# Side-chain substitutions in a minibinder against a bacterial ATPase

The starting design was a 94-residue minibinder that lay with two helices against a largely hydrophobic strand surface of a bacterial ATPase.

Target: MKQTTWSDEGYTLHHYRDKDQDEVDIVVEDEHGALVGIEVKASATVHANDFKGMRKLLDTCGDDLKLGIVMYDGTKVVPFGDRLFAAPMSCLWV

Starting design: NNNKFPSKRDRRLYRAALIILHVAISILEMAKEAMKKKKKKGGKSESEIKSLKKQLKNLRDALKLFVKLLEKGNFPKLARKVKKYIKIIEKVLQ

Backbone model:
């Protein structure tokens, strides 16, 4: 029987890297194993290939990965799937 | 202790919540636009609405993760804004 100590942390931060050197910069994991991945790109454009690392995380984690977001130096939110999005870094300046 | 400066971990959590909220607001606007156009375009608009509603469900679930953490991190203004948008998303999903 596994006993979980009560913790008020509520989340952990990870840095994901696989054998092909694909990488997700920020992985937020809650106390139930739910994950959100956020990667930052220094590019004004975003393409499906920019989600390669995030897609590998999705394949590994399945339903535990709730969202994957790639931040880029553009202007609009662009969906790349039901749980994958590109988002402009400018949203952090307000 | 009255620590006025959030930890690096709390700042990263705050930024993650801001990013997710920005994405959710953008997808919500796309869903509202698609729903307004449904009467003129038919089947393509229905497929787009279904996809956007799946995205909104995932975004809402991710935002719910962050409400408790934002309140613990002493970010009550952002927590209130996130709760407001969770309710707006839920109305769109009905």
């Amino acid at each position: 029987m596994k006993q979980t100590t009560w913790s008020d942390e509520g989340y952990t931060l990870h840095h994901y890297r696989d054998k092909d050197q694909d990488e997700v910069d920020i992985v937020v994991e809650d106390e139930h194993g739910a994950l959100v991945g956020i990667e930052v790109k220094a590019s004004a454009t975003v393409h499906a290939n920019d989600f390669k690392g995030m897609r590998k995380l999705l394949d590994t984690c399945g339903d535990d990965l709730k969202l994957g977001i790639v931040m880029y130096d553009g202007t609009k939110v662009v969906p790349f799937g039901d749980r994958l999005f590109a988002a402009p870094m400018s949203c952090l300046w307000v | 202790n009255n620590n006025k400066f959030p930890s690096k971990r709390d700042r990263r959590l705050y930024r993650a919540a801001l990013i997710i909220l920005h994405v959710a607001i953008s997808i919500l606007e796309m869903a509202k636009e698609a729903m307004k156009k449904k009467k003129k375009k038919g089947g393509k608009s229905e497929s787009e609405i279904k996809s956007l509603k799946k995205q909104l469900k995932n975004l809402r679930d991710a935002l719910k993760l962050f409400v408790k953490l934002l309140e613990k991190g002493n970010f009550p203004k952002l927590a209130r804004k996130v709760k407001k948008y969770i309710k707006i998303i839920e109305k769109v999903l009905q």

In the first helix, I19, I20 and V23 covered target residues including V36, I38, L67, I69 and F85, while R9 hydrogen-bonded to target Y11. The second helix ran from target D82 to target E31 and Y11. All structures were modelled, and every binding outcome is a prediction drawn from them, not a measurement. Each mutant was built on the best design so far, called the template.

## 1. R9F, H22I, L69N

Binder R9 hydrogen-bonded to the backbone of target Y11, H22 touched target P88 and C91, and L69 lay against target Y11. The mutant showed much poorer predicted binding. F9 kept nonpolar contact but made neither hydrogen bond, and I22 no longer reached target P88. Either loss may have contributed.

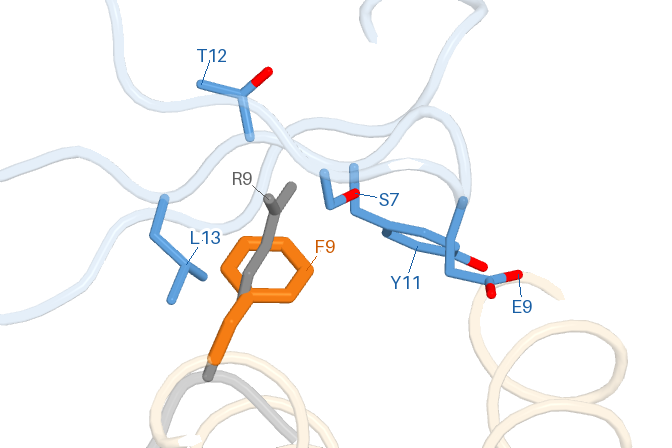
R9F beside target S7, Y11 and L13, with the old side chain gray, the new one orange and target residues blue. Dashes in these pictures mark polar contacts in a single prediction; the text goes by what most predictions agree on, which may be fewer bonds.

## 2. R15S, A16V, L65A

Binder R15 rested on target L92, A16 grazed target I38, and L65 grazed target D30 and A34. Next to the template, this mutant was predicted to bind about equally well. V16 settled against target V28 and I38, perhaps offsetting the contact surrendered by the shorter S15 and A65. The template was retained.

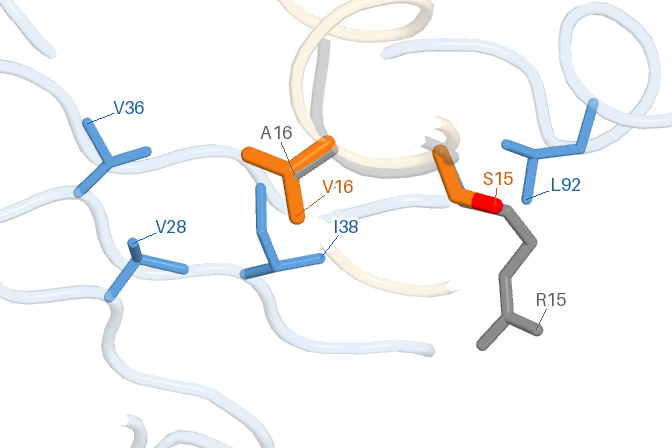
A16V and R15S with target V28, V36, I38 and L92.

## 3. D10Y, K54I, L69M

Binder D10 lay marginally against target Y11, L69 more fully, and K54 touched target D82. Modelling indicated that the substitutions left the interface about as strong as before. I54 and M69 kept the same partners, and Y10 found none. Methionine apparently served as well as leucine beside the target's aromatic ring, but nothing was carried forward.

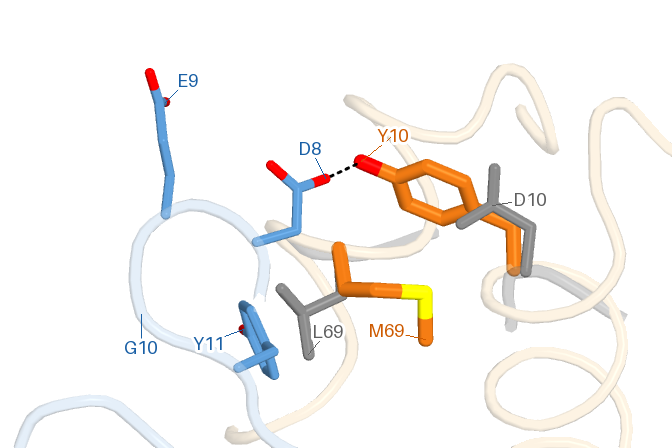
L69M and D10Y near target D8, E9 and Y11.

## 4. A16Y, V23I, K68N, L69W

Binder A16 sat near target I38, V23 touched target V77 and F85, K68 formed a salt bridge with target E31, and L69 met target Y11. The computed verdict was far worse. Y16 and I23 gained hydrophobic partners, but the salt bridge disappeared and binder I19 and H22 each lost a contact. Three enlarged side chains may have kept the helices from seating closely.

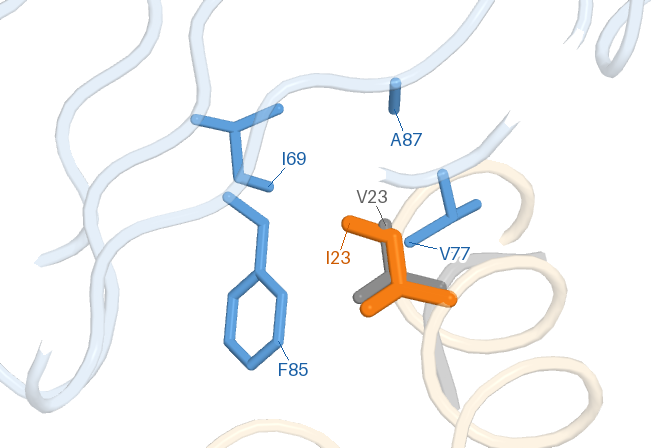
V23I with target I69, V77, F85 and A87.

## 5. R9K, L18H, A62L, K68E

Binder R9 bonded to target Y11, L18 had no consistent partner, A62 touched target L67, and K68 paired with target E31. Introduced into the template, these substitutions severely impaired predicted binding. H18 bonded to the backbone of target C91 and L62 spread onto target V36 and K66, but K9 lacked the bonds to Y11. E68 also replaced a complementary charge with a like one, a plausible penalty.

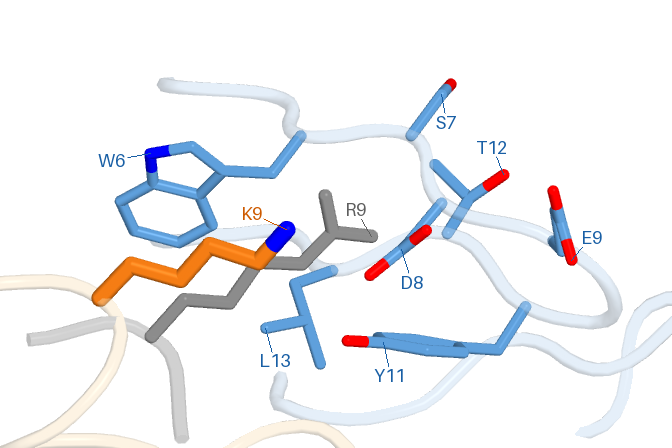
R9K near target W6, Y11 and L13.

## 6. L13I, H22V, L59E

Binder L13 contacted target Y11, H22 target P88 and C91, and L59 target L67 and F85. Predicted binding was much poorer, and no reliable bound arrangement emerged. Contacts therefore could not explain the result, although burying glutamate at a hydrophobic site is generally costly.

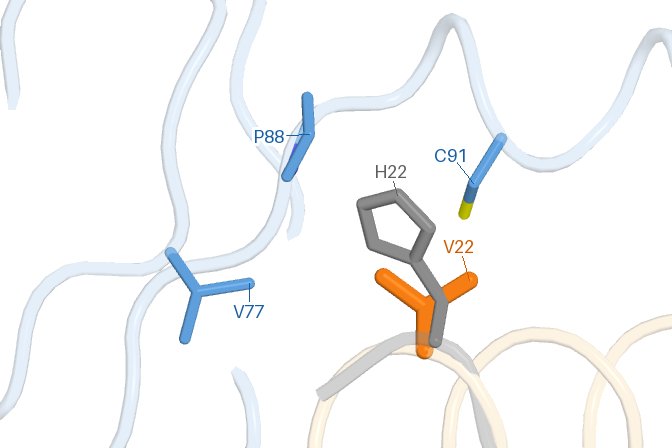
H22V with target V77, P88 and C91.

## 7. R12Y, I19T, L59M, A62L

Binder R12 touched target L13, and I19 nestled among target I38, I69, M71 and L92. Binder L59 and A62 shared target L67, with L59 also reaching target F85. This mutant was expected to bind far worse than the template. Y12 moved to target I26, T19 lost target L92, and M59 lost F85. Polar threonine probably suited its site poorly, and the bulkier L62 may again have caused crowding.

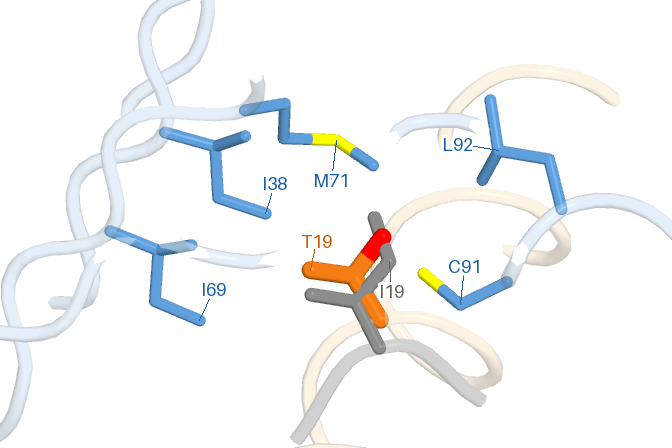
I19T among target I38, I69, M71 and L92.

## 8. R12T, I19L, Q55E

Binder R12 met target L13, I19 filled the site around target I69, and Q55 lay against target P79, D82 and F85. The modelled interface was about as strong as the template's. T12 added target I26, and E55 hydrogen-bonded to the backbone of target D82 and R83. L19 lost target L92, as threonine had, but stayed hydrophobic, which may explain its tolerance. The template stood.

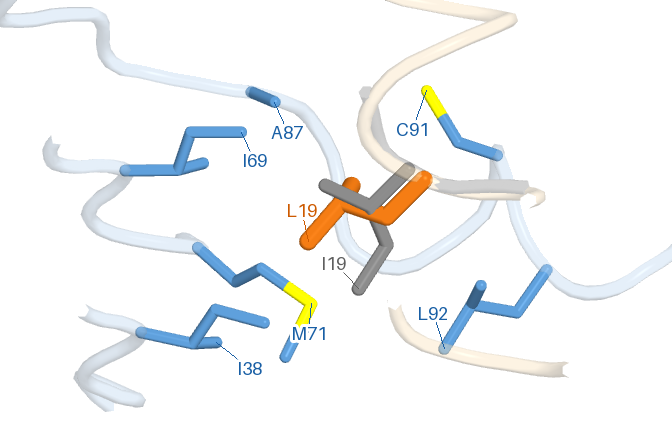
I19L among target I38, I69, M71 and L92.

## 9. R9I, I20W, H22M, K54S

Binder R9 bonded to target Y11, I20 touched target V36 and L67, H22 met target P88 and C91, and K54 met target D82. The prediction was far worse, with no dependable placement of the binder. Tryptophan may have been too large for position 20, but there were no contacts to confirm this.

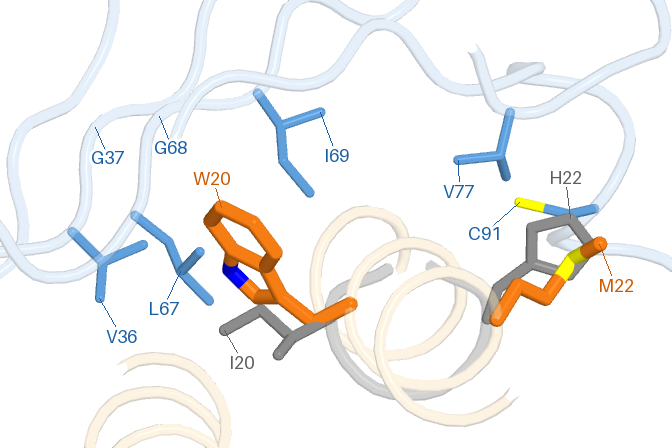
I20W and H22M with target V36, L67, V77 and C91.

## 10. R12I, Q55N, L65M

Binder R12 touched target L13, Q55 lay on target P79, D82 and F85, and L65 only skimmed target D30 and A34. Together, the substitutions boosted predicted binding. I12 added target I26, N55 hydrogen-bonded to the backbone of target G81 and D82, and flexible M65 extended across target V28, D30, A34 and V36. Binder K72 also gained a salt bridge with target E31. Broader hydrophobic coverage probably helped, though no substitution was isolated. This mutant became the template.

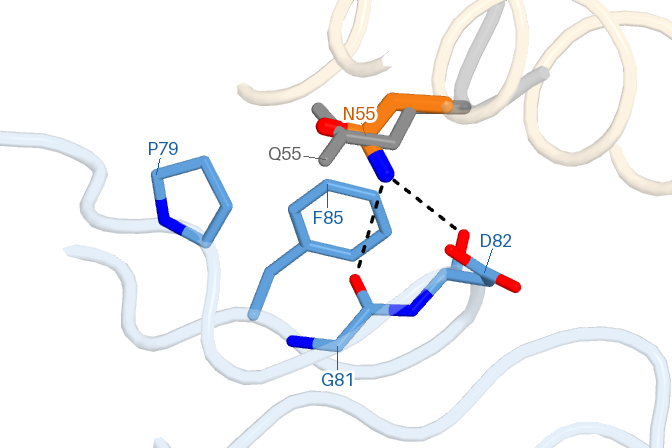
Q55N beside target P79, G81, D82 and F85.

## 11. I12M, N55E, A62S, K72V

Binder I12 covered target L13 and I26, N55 bonded to target G81 and D82, A62 touched target L67, and K72 paired with target E31. The mutant showed much poorer computed binding. M12 and S62 kept their partners, and E55 bonded to the target backbone as in mutant 8. Since glutamate had been tolerated there, the salt bridge lost with V72 or the polarity of S62 seemed likelier causes.

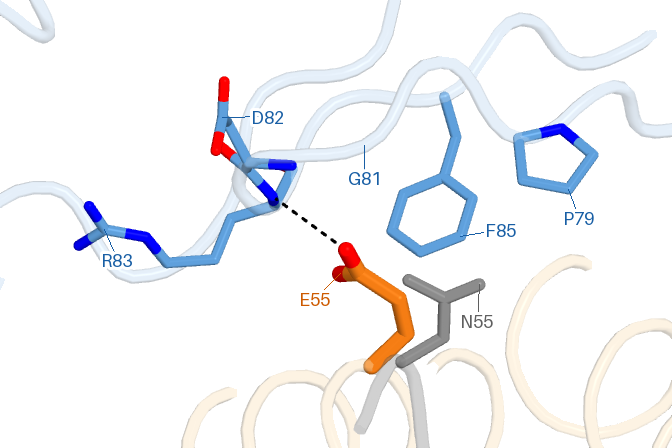
N55E beside target G81, D82, R83 and F85.

## 12. D10I, H22L, V23L, L69N

Binder D10 hydrogen-bonded to target Y11, H22 touched target C91, V23 met target V77 and F85, and L69 met target Y11 and D30. Relative to the template, predicted binding was far worse. The binder shifted: I10 met target W6, L23 added target I69 and A87, and N69 bonded to target E9 and Y11. Binder R9 lost part of its hold on Y11, suggesting that the new contacts displaced more useful ones.

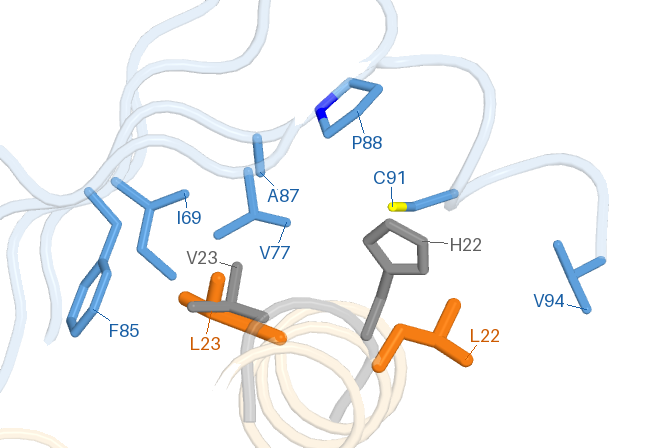
V23L and H22L with target I69, V77, F85, A87 and C91.

## 13. A62Q, F66L, L69D

Binder A62 touched target L67, F66 covered target V28 and V36, and L69 lay on target Y11 and D30. Modelling indicated a weaker interface. Q62 added target K66 and D69 hydrogen-bonded to Y11, but L66 had no lasting contact. The polar gains apparently did not replace the lost hydrophobic cover.

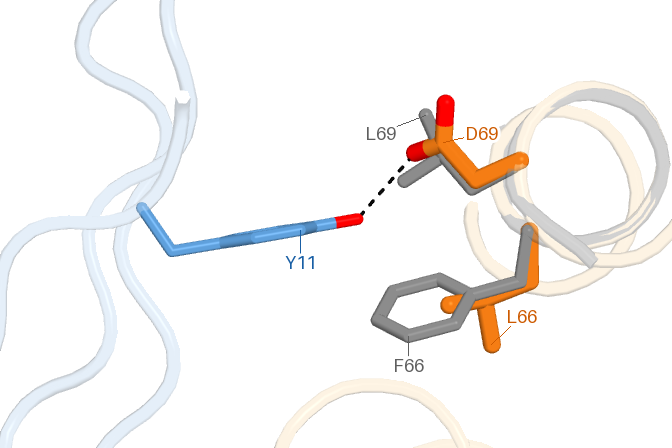
L69D and F66L near target Y11, with the old binder superimposed on the new pose.

## 14. D10Y, M65F, F66V

Binder D10 bonded to target Y11, while M65 and F66 shared target V28 and V36. The predicted outcome was far worse. Y10 bonded to target D8, F65 lost target A34, and V66 fell out of contact. As with leucine, a smaller side chain at position 66 seemed unable to reach the target.

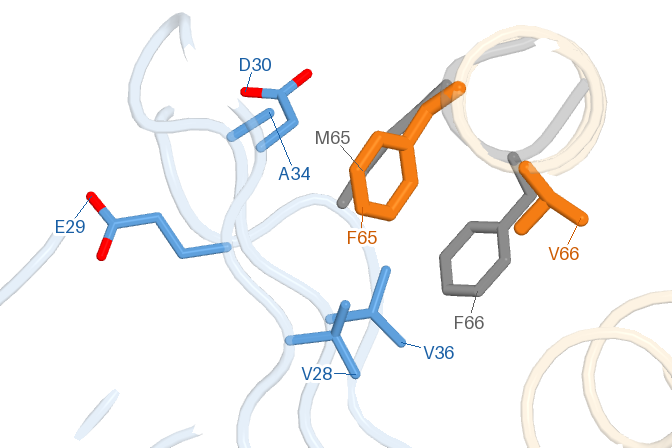
M65F and F66V with target V28, D30, A34 and V36.

## 15. R9W, I19F, V23I, M65L

Binder R9 engaged target E9 and Y11, I19 and V23 covered the patch from target I38 to F85, and M65 spanned target V28 to V36. In the template, these substitutions greatly impaired predicted binding, and no credible complex was obtained. Added bulk in the first helix was a possible cause, untestable without contacts.

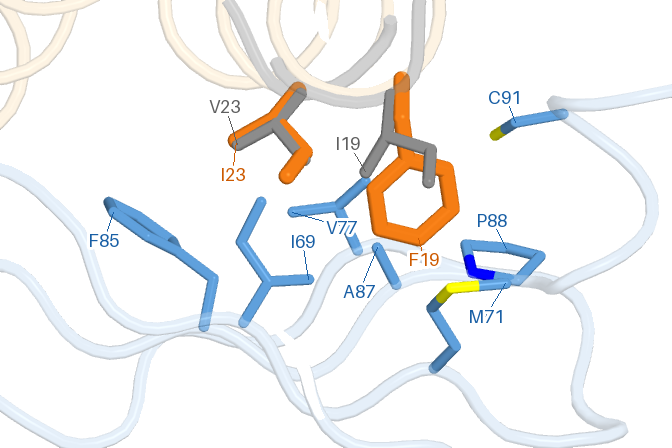
I19F and V23I with target I69, M71, V77 and F85.

## 16. L13A, I20E, H22V

Binder L13 touched target Y11, I20 target V36 and L67, and H22 target C91. The mutant showed much poorer modelled binding. A13 lost contact, and the hydrogen bonds from binder R9 to Y11 vanished. V22 kept its partner, while E20 pressed a carboxylate against the two nonpolar residues, probably at a desolvation cost.

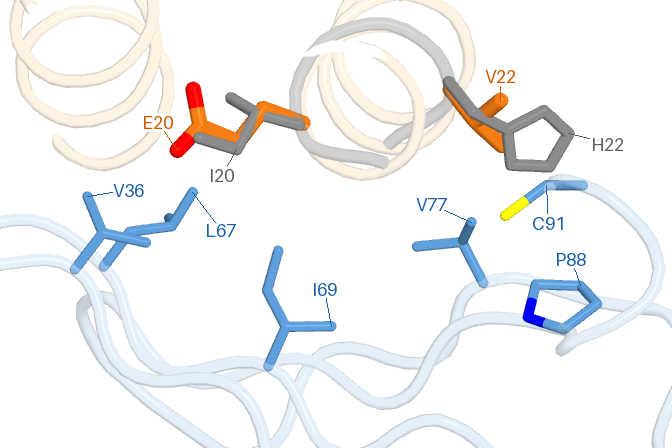
I20E and H22V with target V36, L67 and C91.

## 17. R9K, A16S, H22Y, G73Q

Binder R9 engaged target E9, Y11 and L13, A16 grazed target I38, H22 touched target C91, and G73 had no regular partner. This mutant was predicted to bind better than the template. K9 preserved the salt bridge to E9 and the bonds to Y11, so lysine alone was unlikely to explain mutant 5. S16 remained marginal, Y22 spanned target V77, P88 and C91, and Q73 reached target E9 and Y11. The wider coverage may have outweighed the loss of binder N55's backbone bonds. All four substitutions were kept.

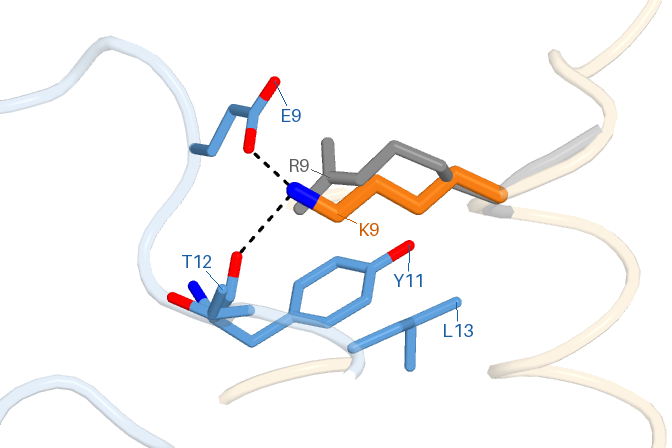
R9K with target E9, Y11, T12 and L13.

## What the predictions favor

Mutant 17 was the best design overall, differing from the start by R9K, R12I, A16S, H22Y, Q55N, L65M and G73Q.

Final design: NNNKFPSKKDRILYRSALIILYVAISILEMAKEAMKKKKKKGGKSESEIKSLKKNLKNLRDALKMFVKLLEKQNFPKLARKVKKYIKIIEKVLQ

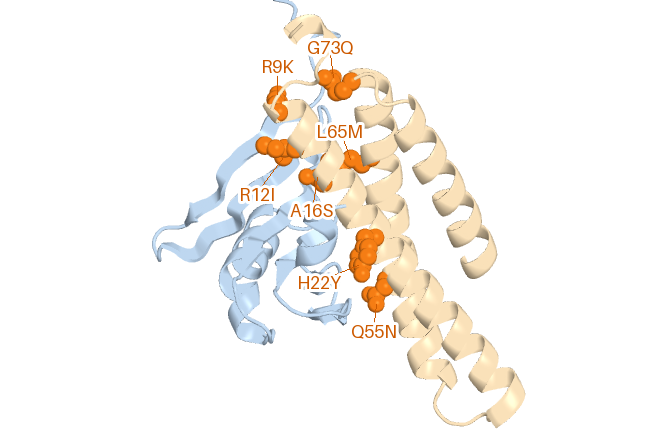
The final complex, with the target pale blue, the binder pale orange and side chains that differ from the start as orange spheres.

Because substitutions came in groups, individual preferences remained inferences. The predictions favored medium-sized aliphatic side chains at binder positions 19, 20, 23 and 59, over the target surface formed by V36, I38, L67, I69 and F85, with alanine at 62. Around this core they favored longer reach: I12 onto target I26, Y22 across target V77, P88 and C91, and M65 and F66 over target V28 and V36.

At the edge, the favored arrangement surrounded target Y11 with leucine at binder position 13, leucine or methionine at 69, glutamine at 73 and a basic residue at 9. It also placed lysine near target E31 and polar residues at 55 and 58 beside the target's D82 loop. Features to avoid were charges or large rings at the core positions, a larger residue at 62, a smaller one at 66, and nonpolar replacements at 9.